Substitutions in a nanobody designed against TraM

The target is the transcriptional repressor TraM of Agrobacterium fabrum: MESEDATLTKKVELRPLVGLTRGLHPADLEKLTIDAIRAHRRLVEKADELFQALPESYKSGKEVGGPQHLCYIEASIEMHAQMSAVSTLISILGYIPNATVN

The starting nanobody (VHH) is: QVQLQESGGGLVQAGGSLRLSCAASGRTFILIGYGWYRQAPGKEREFVATIFAFGDTNYADSVKGRFTISRDNAKNTVYLQMNSLKPEDTAVYYCAAARDIVVVISGRAEEYDYWGQGTQVTVSS

The two are predicted to dock like this:
């Protein structure tokens, strides 16, 4: 059985985004959503780069902690938070925008 | 480079259960989501289920309540628990993985970056 904290963290939504975007013209909301998708892609690249730079003992989980490891963890947290924002914005927008415009 | 290897398929009686596994290897950190797809002879590949890195899941209507997708990050493995199997579930099941969040949200098979070889599931009546 998972702890209450783990369950709550897993279910956290970015509910303030609903209020922040209320009343926006669909074109403006689409722009925000495309920008969020692009930001997520860059955060994935950053987190991957930091992971690949870790010593093998950290990649395997034999060692933990220290500045390099924390730098990777912080990037990973940011990437996952952005994923929640993208998912929420797509839900508000109601369709998946054409992010290939890049 | 990412490689996906499915296992756990086989022959099962209607009403039975199977658990499929998909082991991911290589540069797996870049994967933000996984999907299970299936293809019966003479049919197009069909979406079954997806799971995001954070564990959010989505299912095809035809399998909701019967199938459960899950993952074990420590093992880089995704599972598909299939319960209450029906003959129409007979298919080759494929594991897929994506680097892009839009691909996982859309569920469009043709946009997934990596695919396994497939594992046969046969449900006899």
């Amino acid at each position: 059985m998972e702890s209450e904290d783990a369950t709550l963290t897993k279910k956290v939504e970015l509910r303030p985004l609903v209020g922040l975007t209320r009343g926006l013209h669909p074109a403006d909301l689409e722009k925000l959503t495309i920008d969020a998708i692009r930001a997520h892609r860059r955060l994935v690249e950053k987190a991957d780069e930091l992971f690949q730079a870790l010593p093998e003992s950290y990649k395997s989980g034999k060692e933990v902690g220290g500045p390099q490891h924390l730098c990777y963890i912080e990037a990973s947290i940011e990437m996952h938070a952005q994923m929640s924002a993208v998912s929420t914005l797509i839900s508000i927008l109601g369709y998946i925008p054409n992010a290939t415009v890049n | 480079q990412v490689q996906l290897q499915e296992s756990g398929g086989g022959l099962v009686q209607a009403g039975g259960s199977l658990r499929l596994s998909c082991a991911a290897s290589g540069r797996t950190f870049i994967l933000i989501g996984y999907g299970w797809y299936r293809q019966a002879p003479g049919k197009e590949r069909e979406f079954v289920a997806t799971i995001f890195a954070f564990g959010d899941t989505n299912y095809a209507d035809s399998v909701k309540g019967r199938f459960t997708i899950s993952r074990d990050n420590a093992k880089n493995t995704v599972y598909l628990q299939m319960n209450s199997l029906k003959p129409e579930d007979t298919a080759v099941y494929y594991c897929a993985a994506a680097r892009d969040i839009v691909v996982v949200i859309s569920g469009r098979a043709e946009e997934y970056d990596y695919w396994g070889q497939g594992t046969q599931v046969t449900v006899s009546s």

The site is largely helical. The binder's CDR1 lies against TraM His40, Ala47, Asp48, Phe51 and Tyr72, and CDR2 against TraM His80 and Met83. CDR3 meets TraM Arg41 and a nonpolar surface formed by Ile37, Met83, Val86, Ile90 and Ile96. Numbering is sequential along each chain and follows no antibody scheme.

All structures are computed, and changes in binding are a prediction model's assessment of each interface, not measurements. Each trial modifies the best design so far, called the template, and is compared with it.

1. R27K changes an arginine that forms a salt bridge with TraM Asp48, and F52V removes a ring resting on TraM Met83. The variant underperforms in silico, and the starting design remains the template. The model cannot place the variant reliably, so contacts offer no explanation. Lysine keeps the charge but lacks arginine's broad hydrogen-bonding group, and valine has less reach than phenylalanine; either could matter.

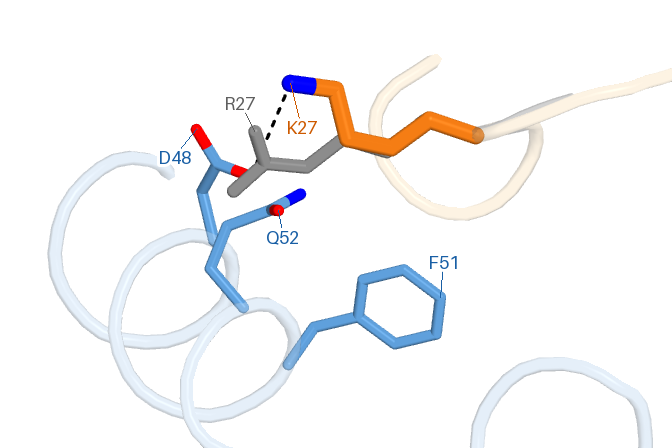
R27K near TraM Asp48, Phe51 and Gln52, with the old binder overlaid on the new pose (old side chain gray, new orange, target residues blue). Dashes in these pictures mark polar contacts in a single prediction; the description keeps to bonds found in a majority of the models.

2. F54N replaces a ring touching TraM His80 and Met83, while A98S alters a residue with no stable target contact. Predicted affinity rises, and both substitutions enter the template. Asn54 retains only the Met83 contact, and Ser98 stays out of the interface. A smaller polar group may fit better at position 54, although this trial cannot separate the two changes.

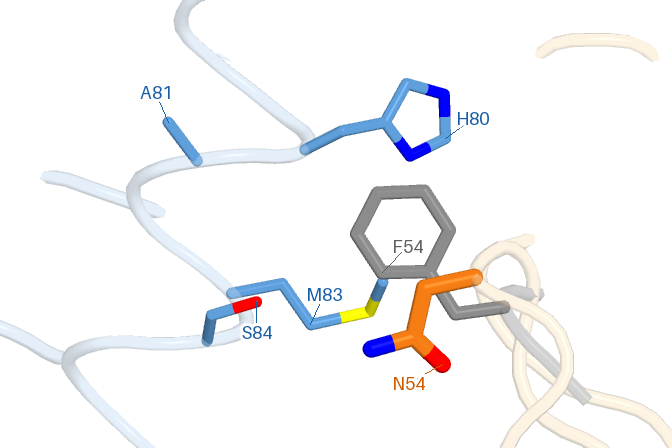
F54N beside TraM His80, Met83 and Ser84.

3. R99D reverses the charge of a CDR3 residue that grazes TraM Val44 and Glu45. Computed binding goes down, and the template is kept. Asp99 brushes only Val44; binder Ile101 loses TraM His40, while binder Asp56 gains TraM Lys11. A carboxylate may be unwelcome near the target's acidic Glu45 and Asp48.

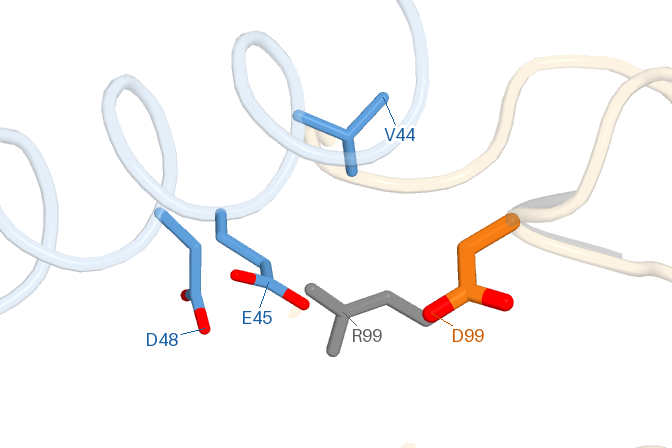
R99D with TraM Val44, Glu45 and Asp48.

4. I32F enlarges a side chain lying against TraM His40, and D100Y replaces the salt-bridge partner of TraM Arg41. The variant scores below the template and is dropped. Phe32 finds no lasting contact, while Tyr100 rests on Arg41 and hydrogen-bonds to TraM Glu45. The binder shifts, drawing its Phe29 and Ile30 off TraM Asp48 and its Ile105 off TraM Ile90. New hydrogen bonds apparently do not offset the lost charge pair and disturbed packing.

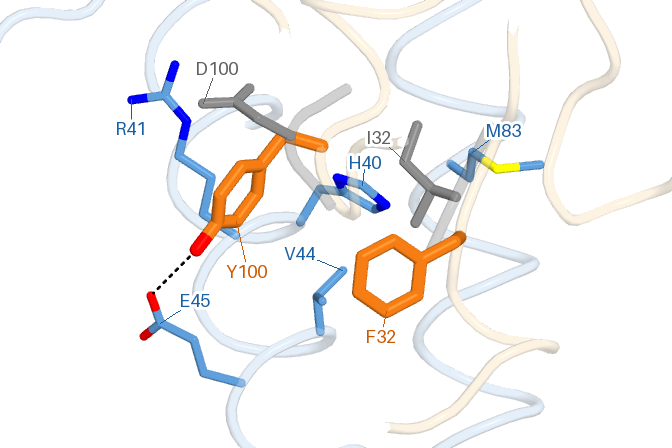
D100Y and I32F with TraM His40, Arg41, Glu45 and Met83.

5. I32A shortens the residue touching TraM His40, and I105R puts a charge where isoleucine meets TraM Ile90 and Ile96. By the model, this variant is less likely to bind, so the template stands. Ala32 now touches TraM Met83. Arg105 keeps both nonpolar neighbours and hydrogen-bonds to TraM Ser87 and Ser91, but the pose moves and binder residues 29, 30 and 54 lose contacts. Reduced bulk at 32 or charge beside a hydrophobic patch could be responsible.

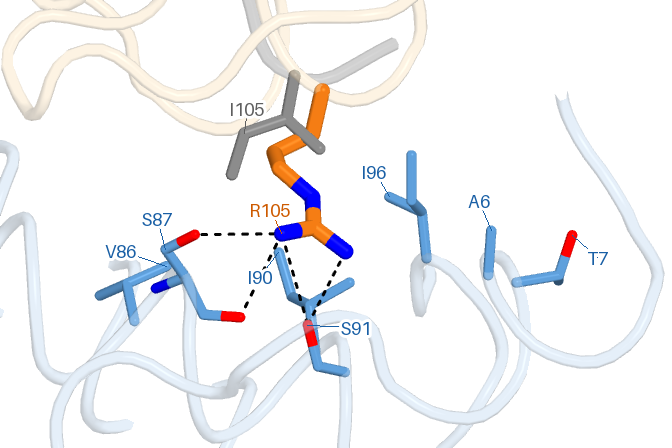
I105R among TraM Ser87, Ile90, Ser91 and Ile96.

6. F29R replaces the ring contacting TraM Ala47, Asp48, Phe51 and Tyr72, and I32W enlarges the neighbour of TraM His40. Predicted affinity falls sharply, and neither substitution is kept. No dependable pose emerges. Crowding by tryptophan would be consistent with trial 4, but Arg29 may also contribute.

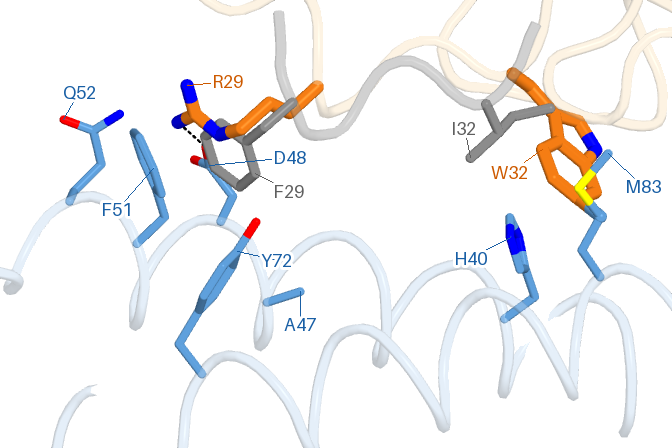
F29R and I32W with TraM His40, Asp48, Phe51 and Tyr72.

7. T50M and N58K alter CDR2 residues without persistent target contacts, while I105K replaces the isoleucine against TraM Ile90 and Ile96. The variant scores far below the template and is discarded. Its placement is too uncertain to interpret. As in trial 5, a positive charge at 105 may suit this nonpolar patch poorly, though neither trial tests it alone.

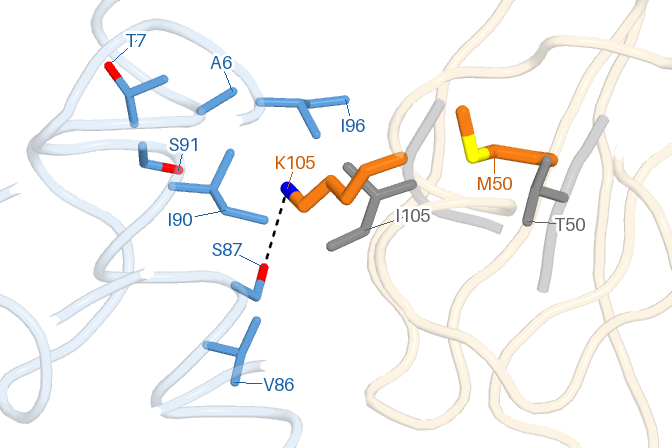
I105K and T50M, shown with TraM Val86, Ile90 and Ile96.

8. R27H replaces the arginine that pairs with TraM Asp48 and touches TraM Gln52. Computed binding is essentially unchanged, and the template retains Arg27. In a shifted pose, His27 hydrogen-bonds to TraM Asp48 and Tyr72 and lies against TraM Phe51, while binder Ile105 leaves TraM Ile90. Hydrogen bonding and ring packing seem able to stand in for the salt bridge.

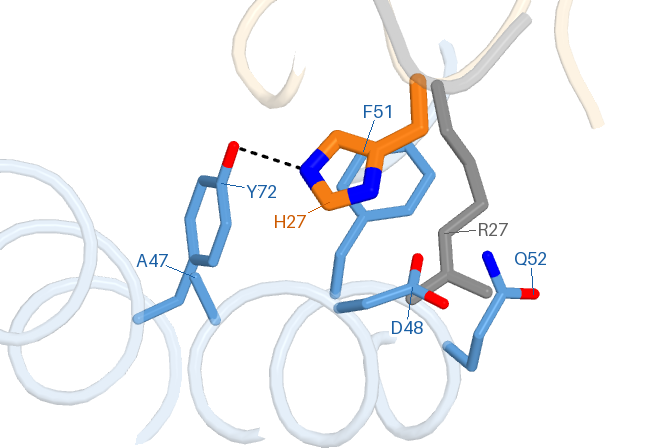
R27H near TraM Asp48, Phe51 and Tyr72, with the old binder overlaid on the new pose.

9. R27Y removes the same salt bridge, I30N replaces an isoleucine touching TraM Asp48, and V104F changes a residue with no regular target partner. Together they underperform in silico and are not carried forward. Tyr27 lies along TraM Val44, Glu45 and Asp48, hydrogen-bonding to Glu45, while Asn30 and Phe104 make no stable contacts. The binder shifts and its Thr28 engages Asp48, which may compensate only partly for the lost CDR1 interactions.

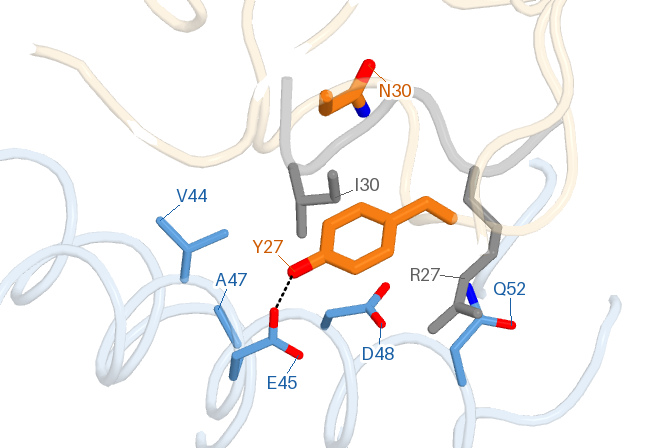
R27Y and I30N beside TraM Val44, Glu45 and Asp48.

10. V103T exchanges a methyl group for a hydroxyl on a CDR3 residue that does not steadily touch TraM. The variant outperforms the template in silico and replaces it. Thr103 also lacks a stable partner, so contacts do not explain the gain. Threonine may be better solvated or may influence the loop's shape.

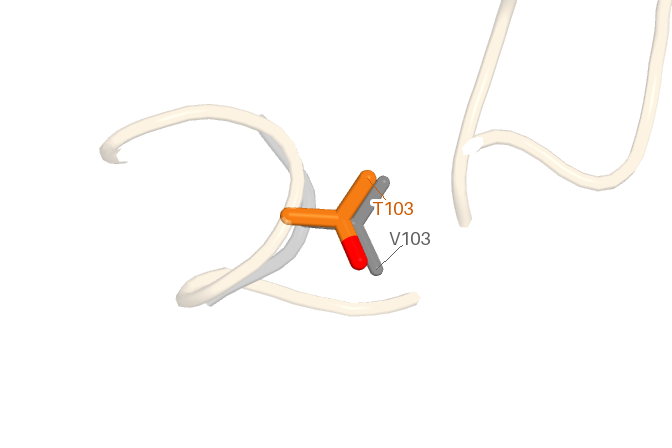
V103T, with no TraM residue close enough to be drawn.

11. F29N replaces a ring now touching TraM Ala47, Asp48 and Tyr72; I105F enlarges a residue now against TraM Ser87 and Ile90; and S106R lengthens one that skims TraM Ile96. Computed binding goes up, and all three join the template. Asn29 hydrogen-bonds to Asp48 and contacts TraM Phe51. Phe105 covers Ser87, Ile90 and Ile96, and Arg106 also rests on Ile96. A donor for the carboxylate and fuller coverage of the nonpolar patch are both plausible benefits, but no substitution can be credited individually.

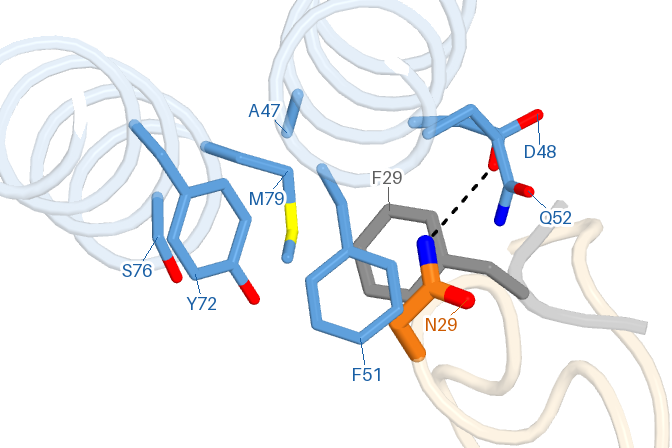
F29N among TraM Ala47, Asp48, Phe51 and Tyr72.

12. I101Q places an amide where isoleucine contacts TraM His40, Met83 and Val86, and R106F replaces the arginine on TraM Ile96. The model finds this variant much less likely to bind, and the template is unchanged. No trustworthy pose is available. Loss of a central hydrophobic anchor at 101 is a reasonable inference, although Phe106 cannot be excluded as a cause.

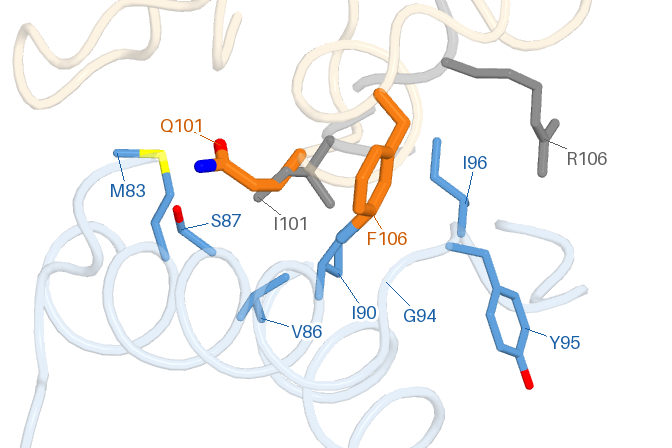
I101Q and R106F with TraM Met83, Val86 and Ile96.

13. F52V shrinks the side chain on TraM Met83, and R99Y replaces the arginine in marginal contact with TraM Val44 and Glu45. Predicted affinity stays about level, and neither is adopted. Val52 only grazes Met83, as Tyr99 does Val44. Binder Asn29 loses its hydrogen bond to TraM Asp48, while binder Arg27 and Ile30 gain packing. This tolerance of Val52 hints that R27K contributes to the decline in trial 1, although the template and accompanying substitution differ.

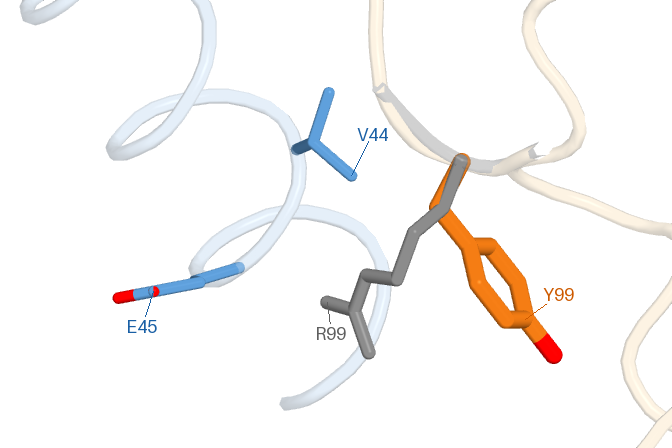
R99Y beside TraM Val44 and Glu45.

14. N54F restores the original ring in place of an asparagine touching TraM Met83. The variant scores below the template, so Asn54 stays. Phe54 reaches TraM His80, Met83 and Ser84, but binder Ile32 loses TraM His40 and binder Phe52 loses Met83. The ring appears to gain contacts at its neighbours' expense, and this isolated reversal supports a role for F54N in trial 2.

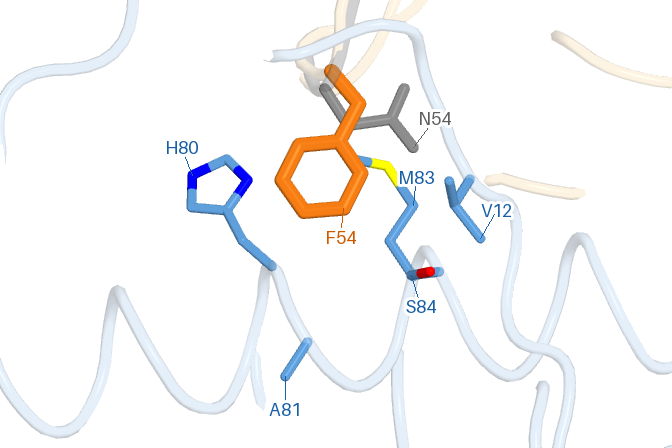
N54F beside TraM His80, Met83 and Ser84.

The best design comes from trial 11 and carries F29N, F54N, A98S, V103T, I105F and S106R. It far outperforms the starting nanobody in silico, and its interface is predicted with moderate confidence.

Its sequence is: QVQLQESGGGLVQAGGSLRLSCAASGRTNILIGYGWYRQAPGKEREFVATIFANGDTNYADSVKGRFTISRDNAKNTVYLQMNSLKPEDTAVYYCAASRDIVTVFRGRAEEYDYWGQGTQVTVSS

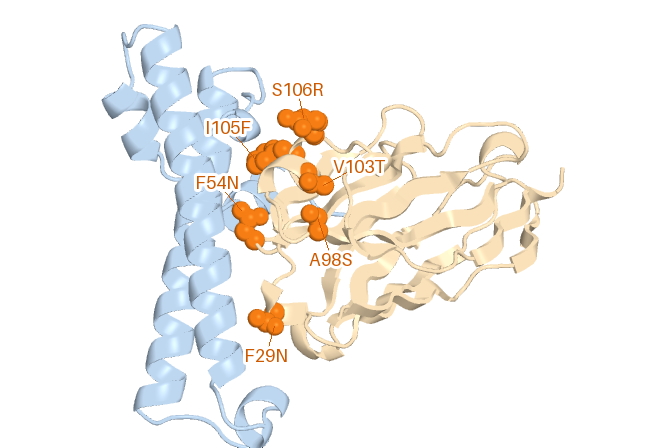
The final complex, with TraM pale blue, the binder pale orange and side chains that differ from the start as orange spheres.

The predictions favor a hydrophobic centre flanked by polar contacts. In CDR3, Ile101 sits against TraM His40, Met83 and Val86, Val102 against TraM Ile37, and Phe105 across TraM Ser87, Ile90 and Ile96, with Arg106 alongside. TraM Met83 is further enclosed by binder residues 32 and 52 to 54. There, a medium aliphatic side chain appears to suit 32, asparagine is preferred to phenylalanine at 54, and the ring at 52 may be dispensable. Away from direct contact, threonine is favored over valine at 103.

On the polar side, the best model pairs binder Asp100 with TraM Arg41 and offers TraM Asp48 hydrogen-bond donors from binder Arg27 and Asn29; histidine at 27 does about as well in the template tested. The predictions argue against aspartate at binder position 99. More tentatively, because these changes occur only in combinations, they disfavor aromatic residues or alanine at 32, loss of the acid at 100, a polar residue at 101 and a positive charge at 105.